Side-chain replacements in a minibinder against a Bantamvirus beta-sandwich domain

The target is an LtfC/p132/Gp6 beta-sandwich domain-containing protein from Bantamvirus, possibly represented here by a single domain. Its site combines aromatic and aliphatic side chains on beta strands with neighbouring loops. All structures and binding outcomes are computational predictions, untested by experiment.

Target sequence: MADITFMHVTGQWGHVIDDTTLDPDSDPDEVRPTGSIRFTPQVDWLPTGTPTRSVSASPVSATIEQGEIRDLQGRNGVRLVATIGGQRLRWKAEISIKYKGTALMTQTVTFRAPADGSTTLRLNDVAADNAPVDDGRQPTPVADLNLPTIGDYVYSYRLSSGEFPAGSELYYAIGAAPTPDVRWDFTISGGEATIRVPGADIAEVTSAESYWLMFRQSATGPVIELLTGKVRKK

Starting binder, 83 residues: SHEKILKIGKLRKTEDGYWKTVVDIYDRETGERYSLVFVLNAPLEISALVRLEVELRDIYPDYDIKDKDYTDDGLYATLSKRR

The predicted pose of the binder on its target:
């Protein structure tokens, strides 16, 4: 099965040139630029320069004619790969716009396929939102810690092979940095780490508190942060 | 049902130092089946496991990973939509 979906990407640029003279033979149109766009699949980079994605699409070139994106066949907009197996691809558009042969603007826009599954994207709307530029750093993963409103929190991790080193610790730290006052430890046995947090203990933490999932390989080794985010109850 | 059944293959370290797995997905609502390939750069397998789950939550932001069942051929789990 081909796990690829597509999106139709459009865009429109124009400067309104003031023409206060009524001219029945011409539209009161803004001057429409020409230009080029190169779309490159943006690979998320780790600080080591290593890509985090196993699949990429080919770059796509397009033109801007009369202020609109045209594919290489002159059709309105371009067709880009949107998702691979449910993963939204990230794209970079490098836009070069000219008016009457004079360069007016260059711009780089980073964007993803719409999260709601729409098959269309207007590039101007993404540029207007000023999405942050991905600088390729590998931040600690961020996700909410979803705790039940009733009952216990149960979770586990198991290594595919091997065992956790003797003396390893895996735990949640919850509260204000640098000294969070709540600690919930996993029980490590062989290659499996499990936790059961009773509902009474869950009641002692508040929604929106910061938390970290921390790991150390030995009692004297460094503690590293695997995951961070906010507690969410209910 | 707004559930997706996952089979998360065993993480294996590649010669290039990455952690690789394939996640098979069965969407109970639509009947669709498909696979995702993950190549994760992490120093330890636990780091890779945590990152994999965050990546899955990013793909399916309205879902939680539940009902883990560890087997000889991988991890079965359910993505359940939050209400």

Initially, binder I46 and V50, on helix 1, rest against a hydrophobic patch that includes target Y157 and L226. Binder E45 hydrogen-bonds to target S160, while binder K68 and Y70 reach the target strand at Y155 to R158. Every replacement below is in the binder.

Step 1 combines D16->E, in a loop, with V39->L, on strand 5, and the variant looks like a better binder than the starting design in the prediction. V39 only grazes target S54, whereas the longer leucine lies against target V43, P51 and S54, and its backbone hydrogen-bonds to S54 and Q138. E16 merely brushes target G49. Both replacements are carried forward.

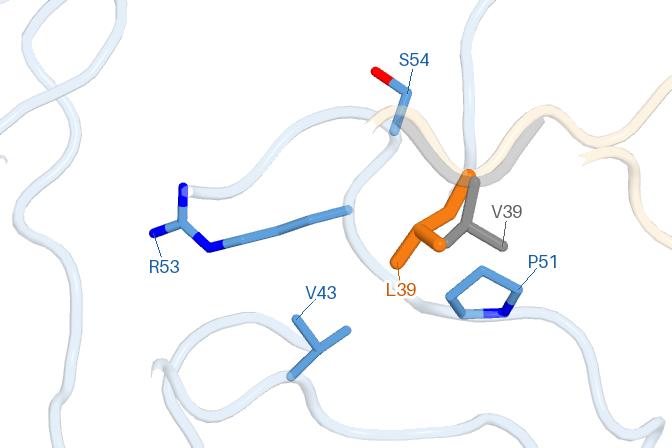
V39->L near target V43, P51, R53 and S54, with the old side chain gray, the new one orange and target residues blue. In every panel, a dashed line is a polar contact in that particular model; the text goes by what most predictions agree on, which may be fewer bonds.

In step 2, L39->F and I46->L are predicted to render the binder far less potent at binding than the running best. F39 keeps leucine's packing partners but loses the backbone bond to target Q138. L46 retains isoleucine's hydrophobic neighbours and adds target L170. Binder N41 and V54 also lose packing, but these modest changes do not fully explain the drop.

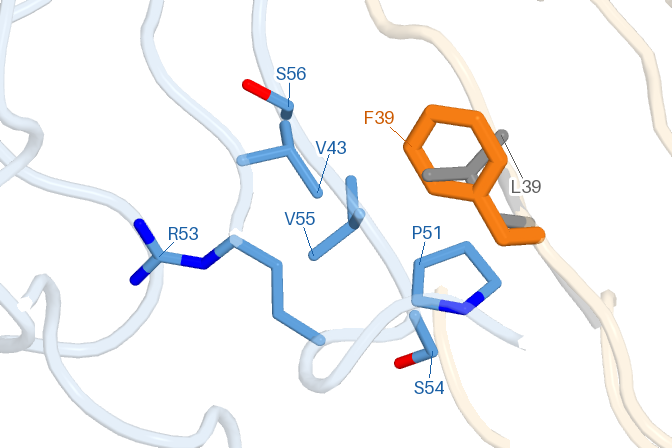
L39->F beside target V43, P51 and R53 to S56.

In step 3, the loop replacement L36->P is expected to improve binding. Leucine touches target I4 and V55; proline instead meets target V43 in a shifted pose. Binder Y18 and Y34 lose packing, and binder E32 loses its salt bridge to target R79. Contacts thus explain little, although proline may help by restricting the loop's backbone. This variant becomes the running best.

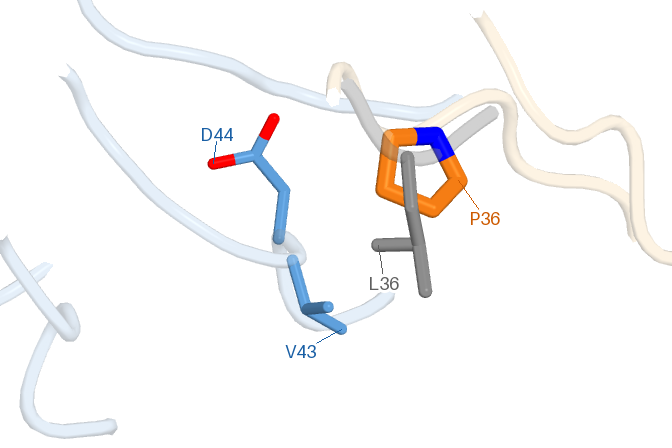
L36->P beside target V43 and D44.

Step 4 introduces I46->N and V50->I, and the variant is predicted to bind far less strongly than the running best. The original I46 contacts target Y157, F164, F215 and L226, and V50 contacts Y157, L226 and L227. The variant cannot be placed reliably. A polar amide plausibly suits this oily patch poorly, though the larger residue at 50 may contribute.

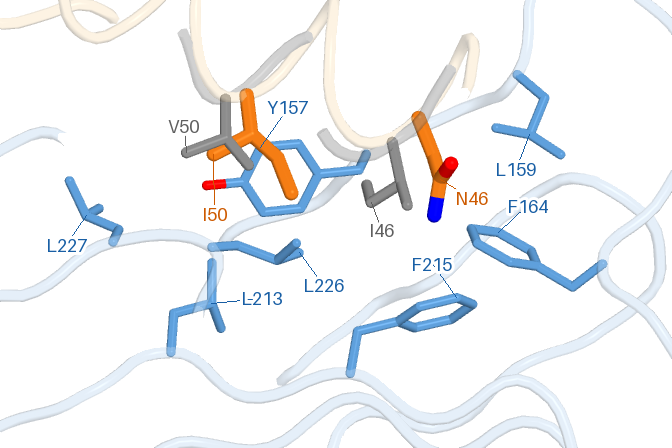
I46->N and V50->I laid onto the earlier pose, near target Y157, F164, F215 and L226.

With L11->M and R33->L in place in step 5, computed binding is about the same as for the running best, although the pose differs. Loop position 11 bonds to target S160 through its backbone, which methionine preserves. On strand 4, R33 scarcely reaches target R53, and leucine has no persistent partner. Neither replacement is kept.

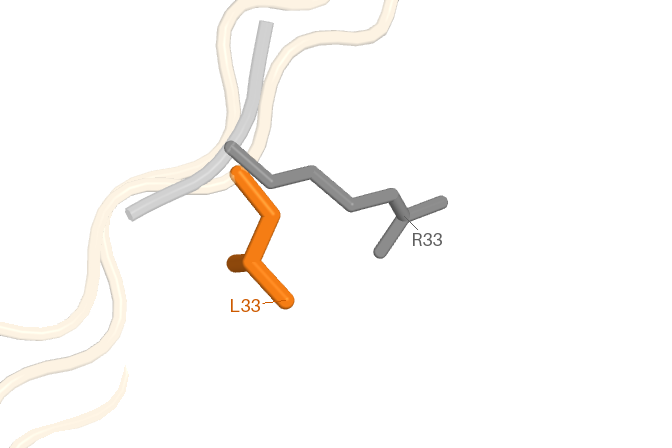
R33->L, with no target residue close enough to be drawn.

Once E45->H and Y70->E are in the sequence in step 6, predicted affinity is lower. In a different pose, histidine preserves the hydrogen bonding to target S160 and adds contact with S161. On strand 7, glutamate forms a salt bridge with target R158 but gives up tyrosine's packing and hydrogen bonding at S156, possibly a poor trade. The running best stands.

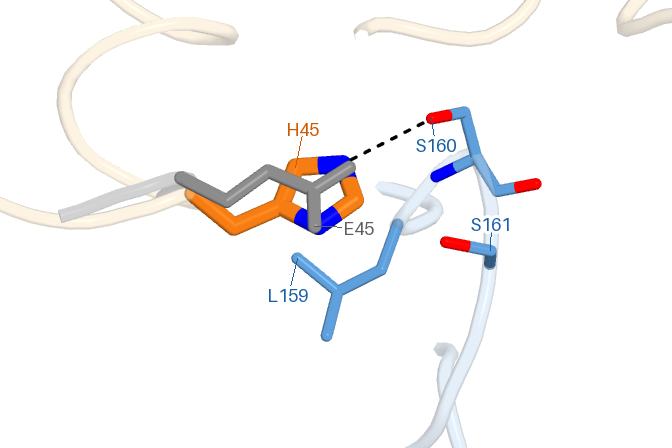
E45->H beside target L159, S160 and S161.

Step 7 pairs Y18->F with P36->L, and the modelled variant looks like a worse binder than the running best. On strand 3, Y18 has no lasting contact, while phenylalanine meets target W45 and P51. L36 trades target V43 for I4, V55 and I84. As the pose shifts, binder N41 and R51 lose their packing against target Q138. The decline is consistent with a preference for proline at 36.

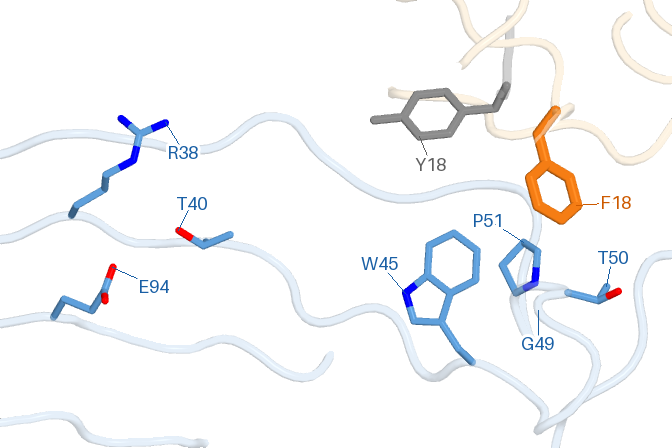
Y18->F among target W45, G49, T50 and P51.

In step 8, P36->L and L39->V are predicted to render the binder far less potent at binding. L36 again leaves target V43 for I4 and V55. L39 only skims target Q42 in the running best, while valine forms a backbone bond with target S54, and binder Y18 gains contacts. These gains do not explain the outcome, but both replacements undo previously adopted changes.

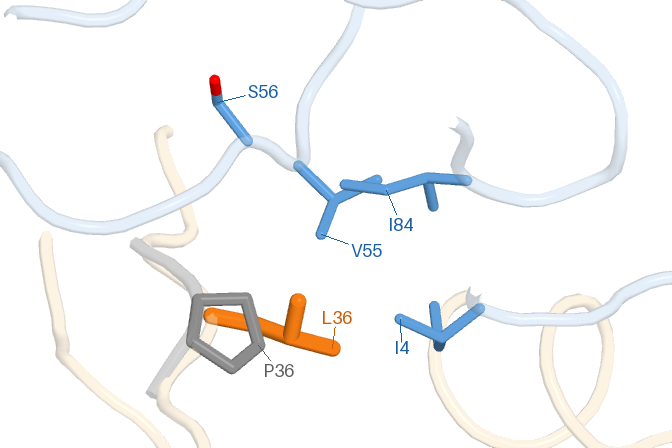
P36->L near target I4, V55, S56 and I84.

In step 9, L49->Q and K68->R are expected to improve binding. On helix 1, glutamine exchanges leucine's packing against target L159 for a hydrogen bond to the backbone of target R158. On strand 7, arginine retains lysine's contacts with target Y155 and S156 and adds a hydrogen bond to Y155. Both side chains seem suited to this polar rim, despite contacts lost by binder E53, D64 and Y70. Their contributions cannot be separated, and both are carried forward.

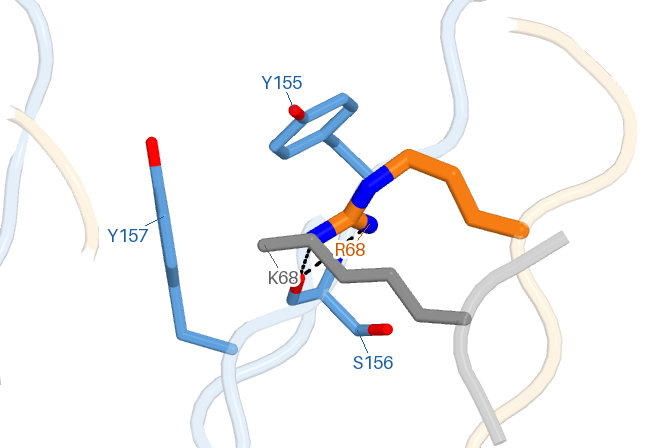
K68->R beside target Y155, S156 and Y157.

Step 10 introduces I46->L and I59->K, and the variant is predicted to bind about as strongly as the running best. L46 stays in the hydrophobic patch, exchanging target F164 for L170. On the same helix, I59 just grazes target L46, and lysine finds no regular partner. Neither is kept. Leucine appears tolerable at 46, which casts suspicion on F39 in step 2, although the backgrounds differ.

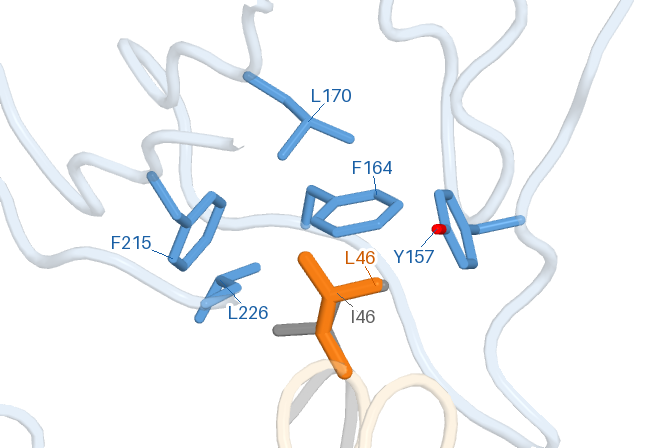
I46->L among target Y157, F164, L170, F215 and L226.

With L44->K and Y70->E in place in step 11, computed binding is far weaker than for the running best. Lysine at loop position 44 keeps leucine's contacts with target F215 and Q217 and adds a hydrogen bond to Q217, but brings charge beside the hydrophobic patch. E70 still touches target R158, yet loses tyrosine's bond to its backbone and the packing against target Y157. A new salt bridge from binder D72 to target R158 apparently does not compensate.

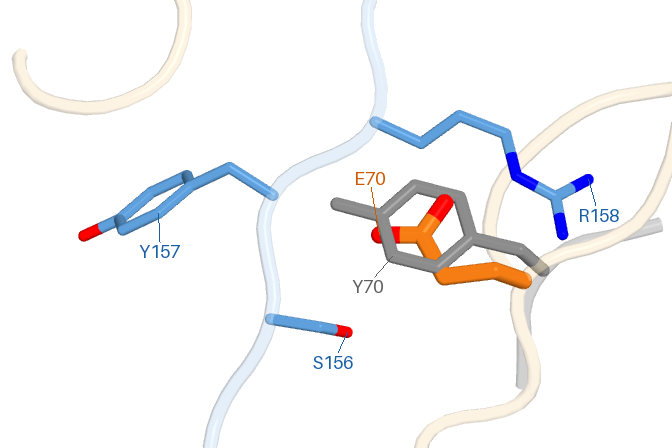
Y70->E beside target S156, Y157 and R158.

Once E45->I is in the sequence in step 12, predicted affinity is lower. Isoleucine still rests against target L159 and S160, but cannot reproduce glutamate's hydrogen bonds to the serine's side chain and backbone. Their loss is the likely cost, even though binder I46 and Q49 gain contacts with this loop.

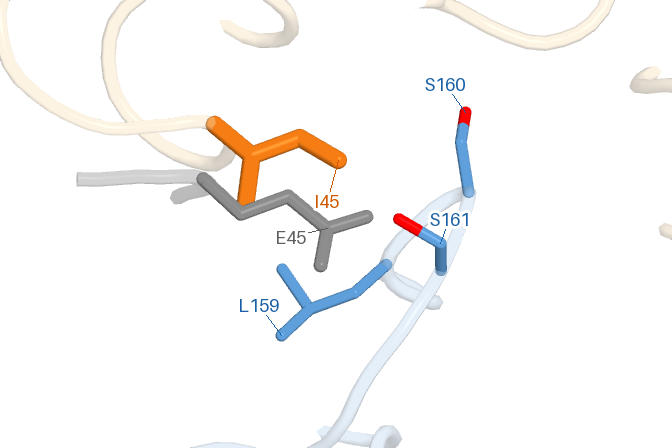
E45->I beside target L159, S160 and S161.

Step 13 makes the reversion E16->D, and the modelled variant looks like neither a better nor a worse binder than the running best. Neither acid contacts the target consistently, and E16 stays. This suggests that V39->L supplied the gain in step 1, though the background has since changed.

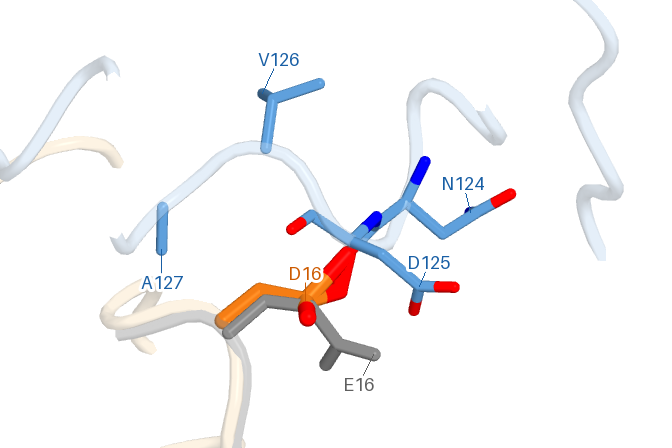
E16->D with target N124, D125, V126 and A127.

In step 14, I46->Y and V54->D are predicted to render the binder far less potent at binding. The variant has no dependable pose. Tyrosine may be too bulky for the patch that I46 fills, and aspartate puts a charge where V54, also on helix 1, lies against target P141. Either could be responsible.

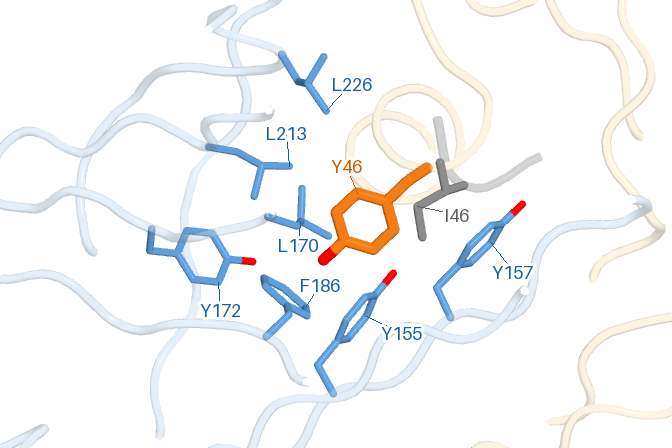
I46->Y among target Y157, L170, Y172, F186, L213 and L226.

In step 15, Y34->A and L39->M are expected to weaken binding. Neither original residue has a stable contact in the running best. In the shifted pose, A34 on strand 4 touches target I4 and F6, while M39 meets target V43 and forms a backbone bond with S54. Binder R51 loses its packing against target Q138, but the contacts give no clear explanation.

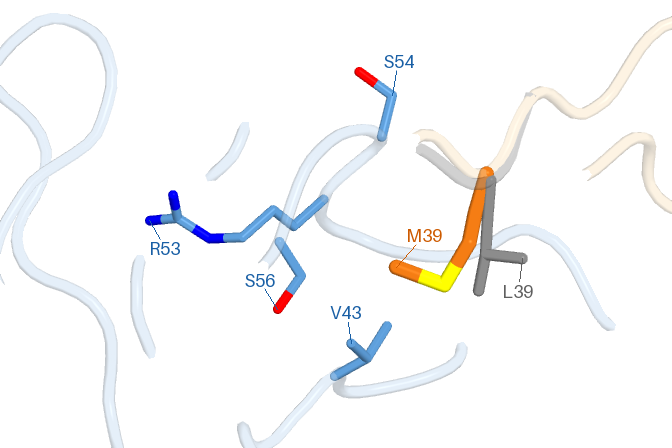
L39->M beside target V43, R53, S54 and S56.

The best design overall is that of step 9, carrying D16->E, L36->P, V39->L, L49->Q and K68->R. Its interface is modelled with confidence, and it is predicted to bind far better than the starting design.

Final binder: SHEKILKIGKLRKTEEGYWKTVVDIYDRETGERYSPVFLLNAPLEISAQVRLEVELRDIYPDYDIKDRDYTDDGLYATLSKRR

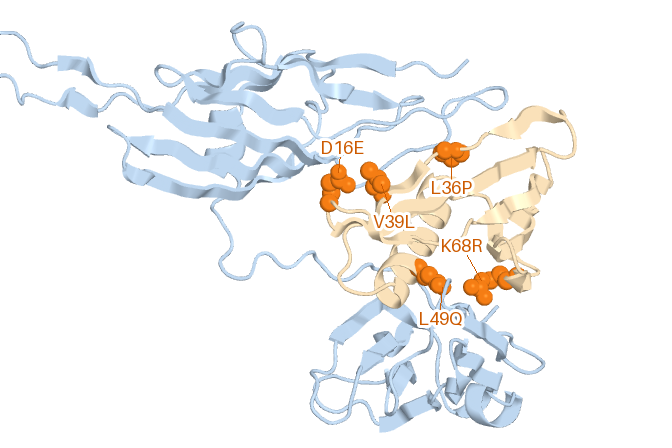
The final complex, with the target pale blue, the binder pale orange and side chains that differ from the start as orange spheres.

The predictions favor a binder with an aliphatic centre: isoleucine or possibly leucine at 46, valine at 50 and 54, and leucine at 44, covering target Y157, F215, L226 and P141. Around it they favor hydrogen-bonding side chains, with binder E45 at target S160, Q49 and Y70 at the target R158 backbone, and R68 at target Y155 and S156. Binder R51, E53 and R57 complete this polar rim. Proline at 36 and, less certainly, leucine at 39 are preferred despite lacking steady target contacts in the final model. Isoleucine at 45 is best avoided. So too, on evidence from paired replacements only, are asparagine or tyrosine at 46, charge at 44 or 54, phenylalanine at 39 and glutamate at 70.